# Mutating a minibinder against a bacterial CoA-binding protein

Our target was a bacterial CoA-binding protein.

Target sequence: MRSIPDILKDSKTIAVVGLSNRPERASHAVAAYLQQQGYRILGVNPAYAGQQILGQPVYATLAQAAAALDGPIDIVDCFRTADAMVPLAREAIDIGARCLWMQLGVVNQEAADLAAAAGLDVVMDRCMKIEHAHSGGKA

Starting binder sequence: GWEELTMALFLAYEAILDFMANPPTEEELQYFERLGRELKRRLERAIERGEFPTEDDEFEARQLFLQFMEVLRYLRAAQ

The predicted pose of the binder on its target:
Amino acid sequence: MRSIPDILKDSKTIAVVGLSNRPERASHAVAAYLQQQGYRILGVNPAYAGQQILGQPVYATLAQAAAALDGPIDIVDCFRTADAMVPLAREAIDIGARCLWMQLGVVNQEAADLAAAAGLDVVMDRCMKIEHAHSGGKA
Amino acid sequence: GWEELTMALFLAYEAILDFMANPPTEEELQYFERLGRELKRRLERAIERGEFPTEDDEFEARQLFLQFMEVLRYLRAAQ
């Protein structure tokens, strides 16, 4: 498994599951930060499918996002409760994602074990914005 | 209500993030620690009373609080 700094350094495309269109929501704030840092952000949220958030399309499912993209989704960044994570881990595996990322406060060991057994890197209980900002202090 | 609480959490998080680049004084850290205790009490009460209309609204508020506290932890440890 790669370290968090290596995952962030090596990744280009992030699917943000549960991305909200409201700027005061955590999912939106994290996605906006990552986009400003140069990542390509794809939203996955049935509530906003067919819309654009942060100037990027939002898809109903991970499969639809992957089908629309002409390259891999590197990180599946999950803003969902822990009980949604096993199905999401299976979806991330099916699309060939490289990392399953469960946001801060989200822990599901079964989902982590499924993804790891399939060869994905797994991050639990971390905020990607905070980890990226902390790594930026290395310069 | 829950909207004002969510906005308070968002603003607290945005304010404390500014100190990742410009380390805070001990007085500023103590202010954020008091704010964190207040926001924790308000969030726990709102959850207990079922004040959030949806699970997503509650999840997002929890996310903001957890992110605020994680930044506070980093800043305190850097002292």

All structures and effects on binding were computed rather than measured, and they may be mistaken.

## Arginine in place of Glu14

The first candidate put arginine in place of Glu14, on the binder's first helix, and was predicted to be neutral. The glutamate had formed a salt bridge with target Lys129, while the arginine found no lasting partner. Elsewhere, binder Gln67 picked up a contact with target Leu104. Since even a charge reversal went unpunished, the salt bridge probably contributed little. The starting design remained the running best.

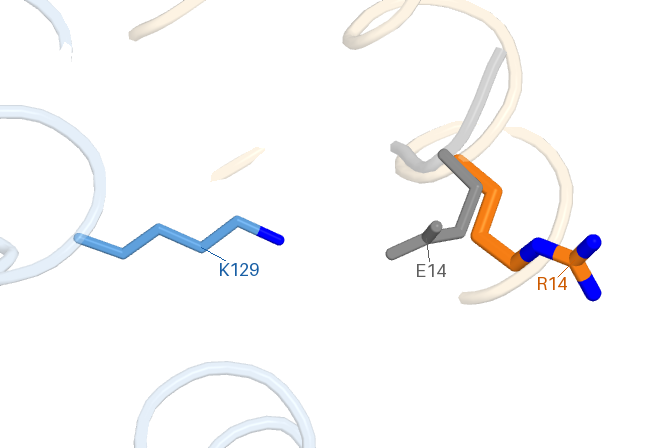
Arginine (orange) in place of Glu14 (gray), with target Lys129 in blue. These views use one predicted model apiece and draw its polar contacts as dashes; the text goes by what most predictions agree on, which may be fewer bonds.

## Arginine in place of Asp57

On the binder's third helix, arginine in place of Asp57 ranked far below the running best. The aspartate had paired with target Arg25 in a salt bridge, and the mutant could not be placed reliably on the target. We might suspect repulsion between the arginines, though there was no trustworthy structure to check. The mutation was dropped.

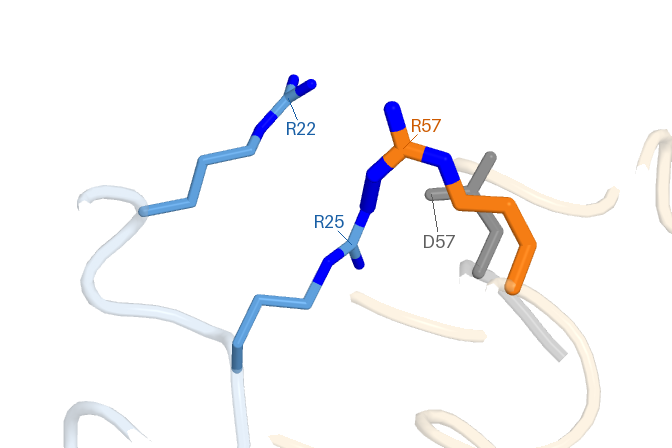
Arginine in place of Asp57, with target Arg22 and Arg25.

## Valine in place of Phe10, glutamate in place of Asp57

This candidate combined valine in place of Phe10 with glutamate in place of Asp57, and it scored below the running best. Phe10, on the first helix, had rested against target Glu24, and Asp57 had bridged to target Arg25. The new binding position was uncertain. Valine offers less surface than phenylalanine, and glutamate holds its charge farther out than aspartate, so either could have been responsible. Neither was kept.

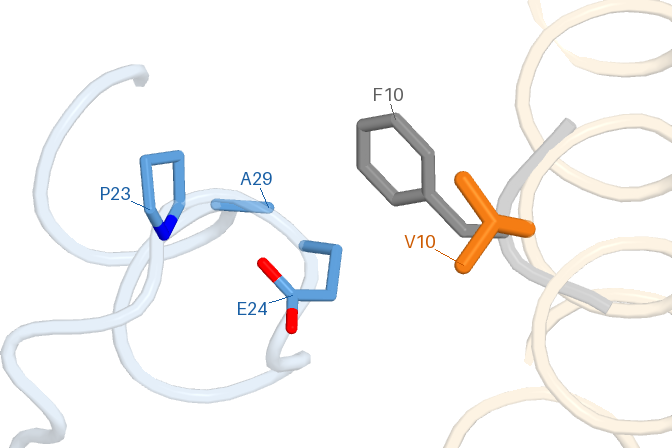
Valine in place of Phe10, with target Pro23, Glu24 and Ala29.

## Arginine in place of Gln63

Arginine in place of Gln63, on the third helix, was computed to be unfavorable and was set aside. Both side chains touched target Ala26 and Phe79, but only glutamine made a hydrogen bond to the backbone of target Leu104. Binder Phe59 also lost target Phe79 and Arg80, and binder Met7 lost target Glu24. New contacts from binder Tyr13 and Gln67 evidently did not compensate. The longer, charged side chain may have fitted poorly against these target loops.

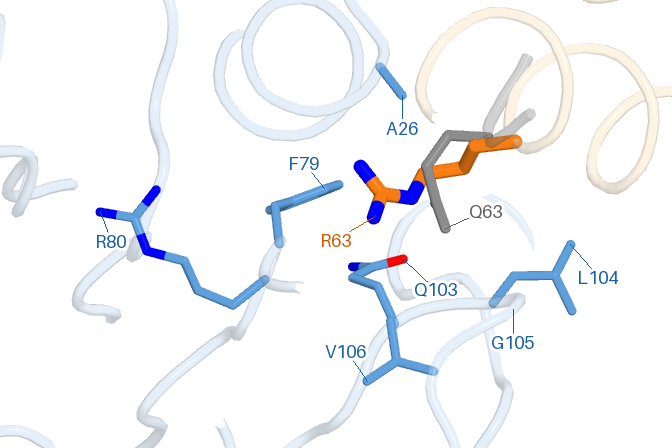
Arginine in place of Gln63, with target residues including Ala26, Phe79 and Leu104.

## Tyrosine in place of Leu64

One position along, tyrosine in place of Leu64 was predicted to be strongly deleterious. The leucine had sat against Ala26, in a target helix, and with tyrosine no dependable complex emerged. An alanine lets its partner come close to the backbone, so perhaps there was no room for a large ring. Leucine stayed.

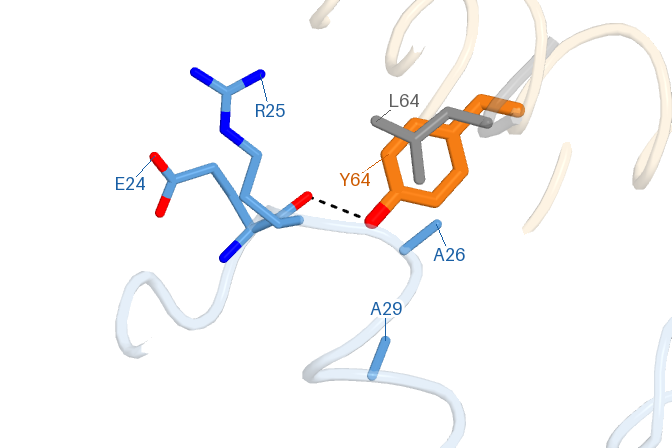
Tyrosine in place of Leu64, with target Glu24, Arg25, Ala26 and Ala29.

## Methionine in place of Glu70

With methionine in place of Glu70, farther along the third helix, the candidate ranked about level with the running best. The glutamate had touched target Ile130 while lying near the like charge of target Glu131. Methionine removed that pairing, kept Ile130 and reached target Leu104, and binder Tyr13 and Gln67 gained contacts too. You might have expected a benefit, and the contacts did not explain its absence. The mutation was not adopted.

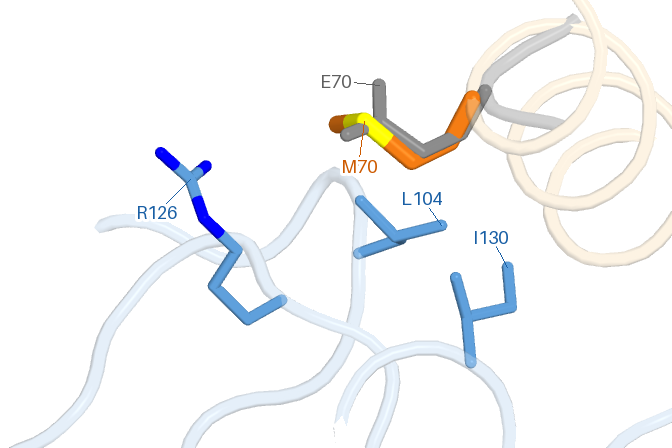
Methionine in place of Glu70, with target Leu104, Arg126 and Ile130.

## Tryptophan in place of Leu66, leucine in place of Gln67

Tryptophan in place of Leu66 came together with leucine in place of Gln67, and the pair scored far below the running best. From the third helix, Leu66 had contacted target Leu104, and Gln67 had contacted target Cys127 and Ile130. The mutant had no convincing docked arrangement. Crowding by tryptophan and loss of the polar amide were both plausible causes, and we could not separate them. Both mutations were discarded.

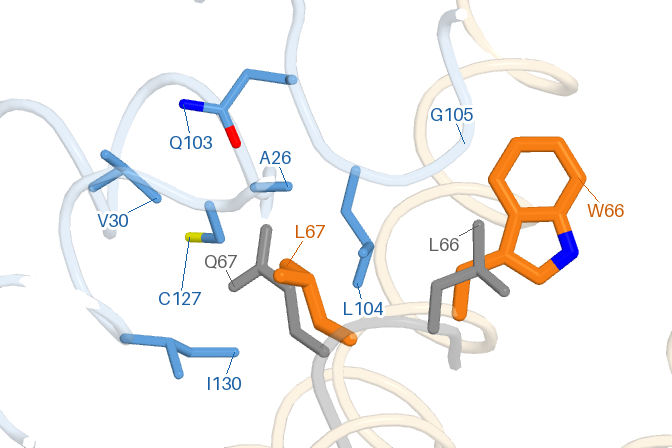
Tryptophan in place of Leu66 and leucine in place of Gln67, with target residues including Leu104, Cys127 and Ile130.

## Asparagine in place of Glu60

Asparagine in place of Glu60, early in the third helix, ranked far higher and became the running best. The glutamate had lain against target Arg25, with hydrogen bonds to the backbones of target Ala26 and Ser27 and to the Ser27 side chain. Asparagine kept just the Arg25 contact and the bond to Ala26. Meanwhile, binder Gln67 and Glu70 reached target Leu104, binder Tyr13 reached target Ile130, and binder Gln63 lost target Ala26.

Notice that the design improved while giving up hydrogen bonds. Stripping water from a charged group is costly, so a shorter, neutral amide may have met this stretch of backbone at a lower price.

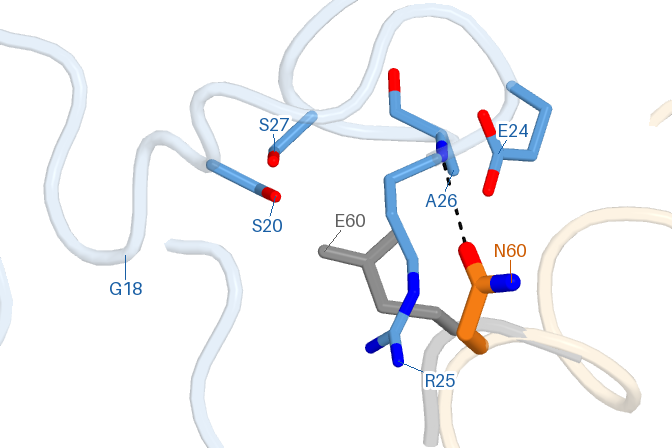
Asparagine in place of Glu60, with target residues including Arg25, Ala26 and Ser27.

## Proline in place of Tyr13

Added to the Asn60 design, proline in place of Tyr13 was predicted to strengthen binding greatly. The tyrosine, on the first helix, had leaned on target Lys129 and Ile130, whereas proline made no persistent contact. Binder Leu17 gained target Ala133, and binder Arg73 came near the like charge of target Arg126.

Proline usually disturbs a helix, and these contacts did not readily explain so large a gain. Possibly, removing the bulky ring let the helix settle differently. This candidate became the running best.

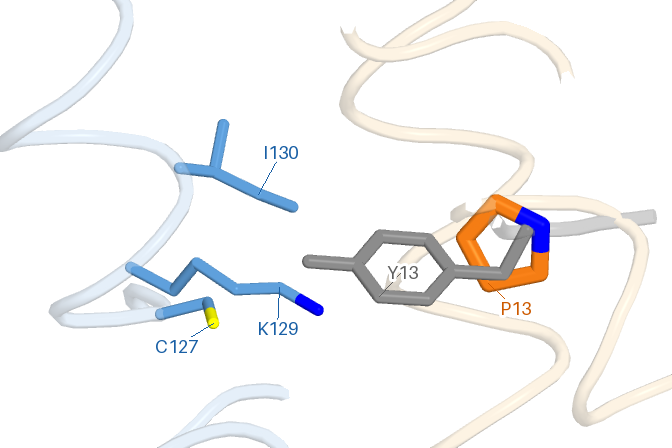
Proline in place of Tyr13, with target Cys127, Lys129 and Ile130.

## Phenylalanine in place of Asn60

Phenylalanine in place of Asn60 was computed to be highly unfavorable. The ring spread across target Arg25, Ala26, Ser27 and Phe79, but it could not make asparagine's hydrogen bond to the Ala26 backbone. Binder Asp56 also lost a salt bridge and a backbone hydrogen bond with target Arg25. A compact polar fit apparently mattered more here than extra contact, and Asn60 was retained.

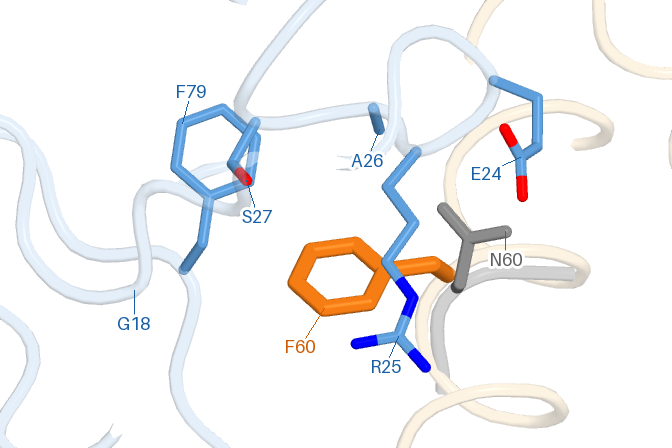
Phenylalanine in place of Asn60, with target residues including Arg25, Ala26, Ser27 and Phe79.

## Valine in place of Pro13, phenylalanine in place of Leu17

Back on the first helix, valine in place of Pro13 with phenylalanine in place of Leu17 scored above the running best. Valine, like proline, had no regular contact with the target. Phenylalanine kept leucine's contacts with target Lys129 and Ala133 and added target Tyr33. Binder Met7 picked up target Glu24, and binder Arg73 was no longer close to target Arg126.

The gain could have come from aromatic packing, from relieving the helix of proline, or from both. The two mutations were carried forward alongside Asn60.

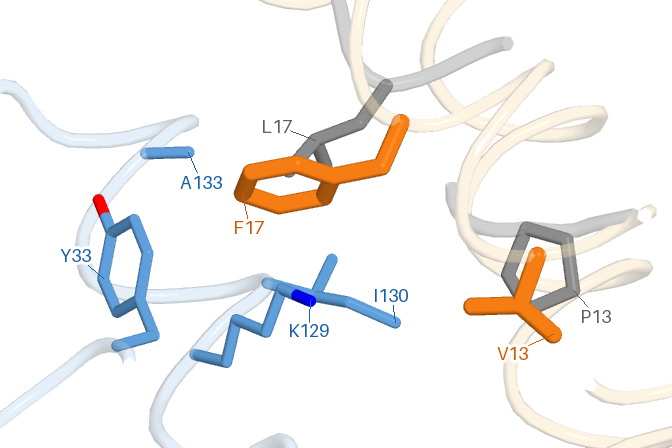
Valine in place of Pro13 and phenylalanine in place of Leu17, with target Tyr33, Lys129, Ile130 and Ala133.

## Phenylalanine in place of Met20

The ranking hardly moved with phenylalanine in place of Met20. This first-helix methionine had touched target Ala133 and His134, and the ring kept both while adding target Ile130. The broader contact brought no evident advantage, so the running best stood.

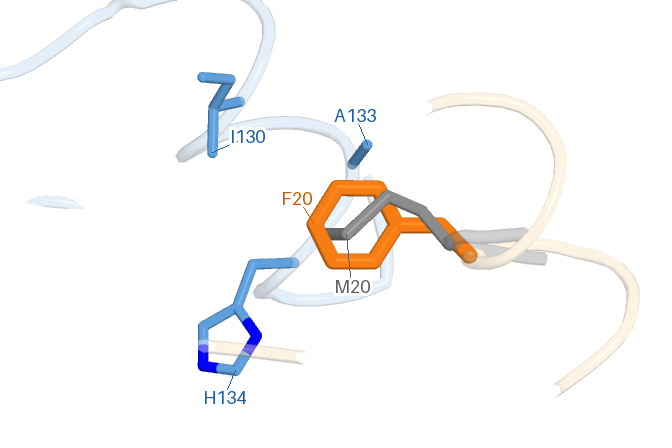
Phenylalanine in place of Met20, with target Ile130, Ala133 and His134.

## Methionine in place of Phe17, histidine in place of Asn60

Methionine in place of Phe17, combined with histidine in place of Asn60, was predicted to weaken binding. Methionine held on to target Lys129 but lost target Tyr33 and Ala133. Histidine stayed against target Arg25 without the hydrogen bond to target Ala26, although binder Gln63 regained contact with that alanine. Each mutation gave up something, so we could not blame either alone. Neither went forward.

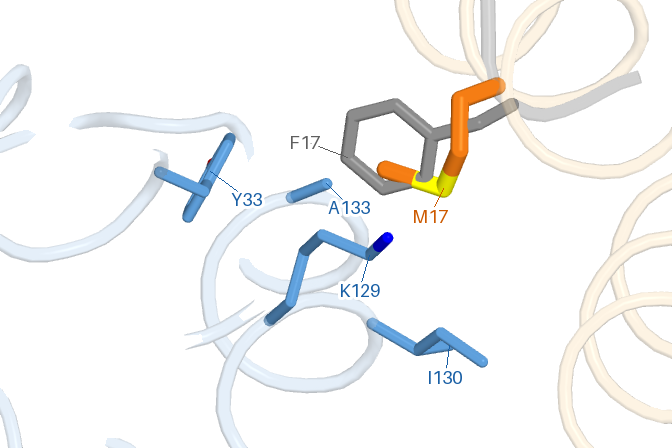
Methionine in place of Phe17, with target Tyr33, Lys129, Ile130 and Ala133.

## Arginine in place of Tyr74

Late in the third helix, arginine in place of Tyr74 scored on a par with the running best. The tyrosine had contacted target Ile130, Glu131 and His134, with a hydrogen bond to Glu131. Arginine kept Ile130 and formed a salt bridge with Glu131, but it lost His134 and approached the positive target Arg126. Binder Met20 gained target Ile130, while binder Glu70 drew away from target Leu104 and Glu131. Gains and losses may have cancelled, and tyrosine stayed.

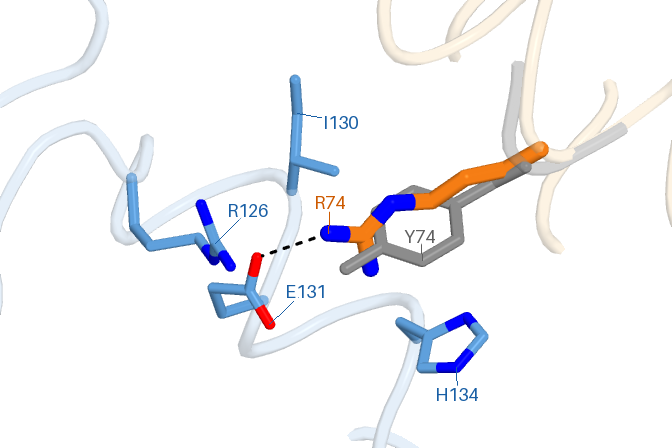
Arginine in place of Tyr74, with target Arg126, Ile130, Glu131 and His134.

## Tyrosine in place of Phe17

The candidate with tyrosine in place of Phe17 ranked lower than the running best. The new ring still met target Lys129 and now touched target Ile130, but it had left target Tyr33 and Ala133. Binder Tyr74 also stopped packing against target Glu131. The only chemical difference was a hydroxyl group, which suggested that the spot phenylalanine occupied was ill suited to a polar tip. Phe17 was kept.

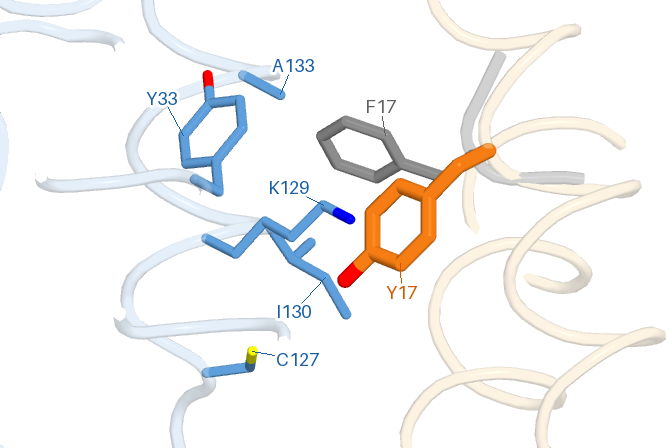
Tyrosine in place of Phe17, with target residues including Tyr33, Lys129, Ile130 and Ala133.

## Tyrosine in place of Phe10

Tyrosine in place of Phe10 was predicted to be neutral. Either ring lay against target Glu24, although binder Gln63 lost target Phe79 in the mutant. Here the hydroxyl was tolerated, perhaps because it could stay in water beside a polar loop. The running best was unchanged.

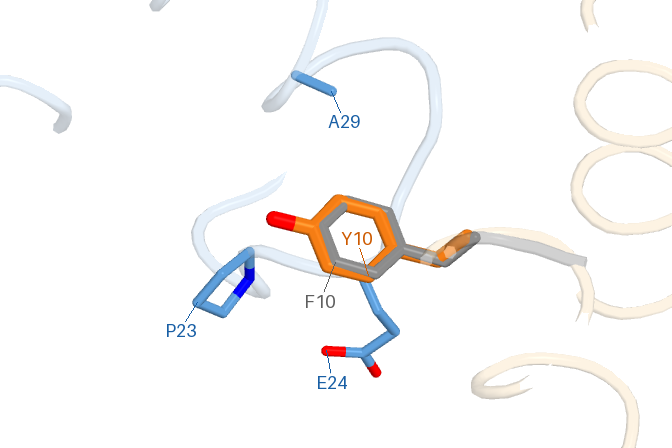
Tyrosine in place of Phe10, with target Pro23, Glu24 and Ala29.

## Leucine in place of Met20

Leucine in place of Met20 ranked much the same as the running best and was not taken up. Where methionine had packed against target Ala133 and His134, leucine only grazed target Ile130 and Ala133. Together with the phenylalanine result, this suggested that the exact hydrophobic shape at binder position 20 mattered little.

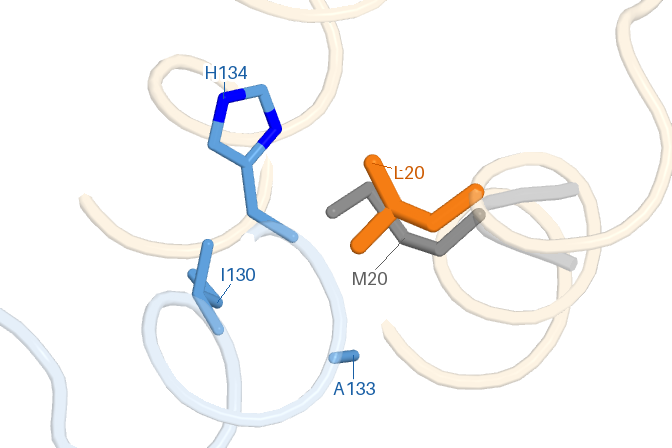
Leucine in place of Met20, with target Ile130, Ala133 and His134.

## Tyrosine in place of Asp57

Tyrosine in place of Asp57 was computed to make little difference. The salt bridge to target Arg25 gave way to glancing contacts with target Arg22 and Arg25, and binder Gln63 lost target Phe79. So the bridge seemed dispensable, at least in this design, and the earlier result with arginine more likely reflected the added positive charge. Aspartate remained.

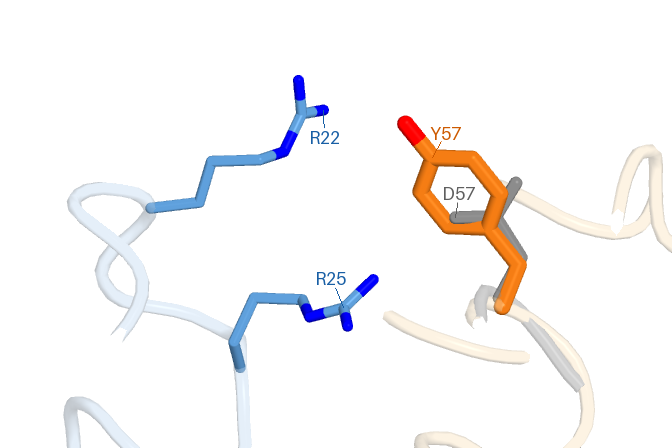
Tyrosine in place of Asp57, with target Arg22 and Arg25.

## The overall best design

The best candidate carried valine in place of Tyr13, phenylalanine in place of Leu17 and asparagine in place of Glu60. It ranked far above the start, and its interface was predicted with confidence.

Final binder sequence: GWEELTMALFLAVEAIFDFMANPPTEEELQYFERLGRELKRRLERAIERGEFPTEDDEFNARQLFLQFMEVLRYLRAAQ

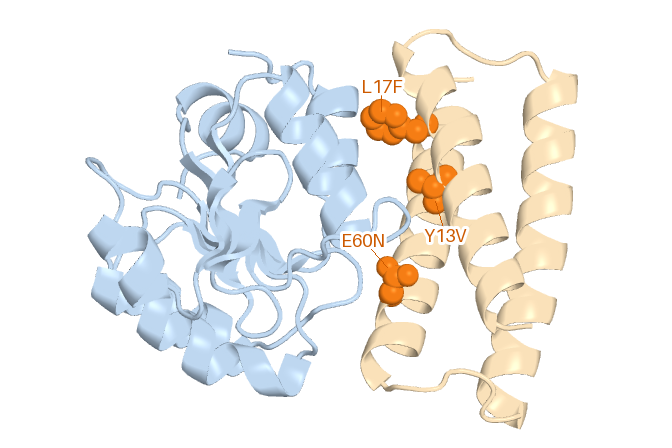
The whole final complex, with the target in pale blue, the binder in pale orange and the side chains that differ from the start as orange spheres.

So what did the predictions favor against this target? The binder's third helix carried most of the interface. At position 60, they favored a small, neutral amide bonding to the backbone of target Ala26, well ahead of glutamate or phenylalanine. At position 63, they preferred glutamine, which bonded to the backbone of target Leu104, over arginine. Around these polar contacts, binder Phe59 covered target Phe79, Arg80, Thr81 and Val106, and binder Leu64 met target Ala26. Binder Leu66, Gln67, Glu70, Val71 and Tyr74 lined the patch around target Leu104 and Ile130. Phe59 and Val71 were never varied, so their importance was untested.

On the first helix, the predictions favored a nonpolar ring at position 17, reaching target Tyr33, Lys129 and Ala133, and something smaller than tyrosine at position 13, even without a target contact. Binder positions 14, 20, 70 and 74 tolerated the mutations tried, and positions 10 and 57 accepted tyrosine.

The predictions argued against arginine at binder positions 57 and 63, a large ring at 60 or 64, a ring hydroxyl at 17, and tryptophan at 66 paired with leucine at 67. Overall, they appeared to reward side chains of suitable size and polarity more than added contacts or salt bridges.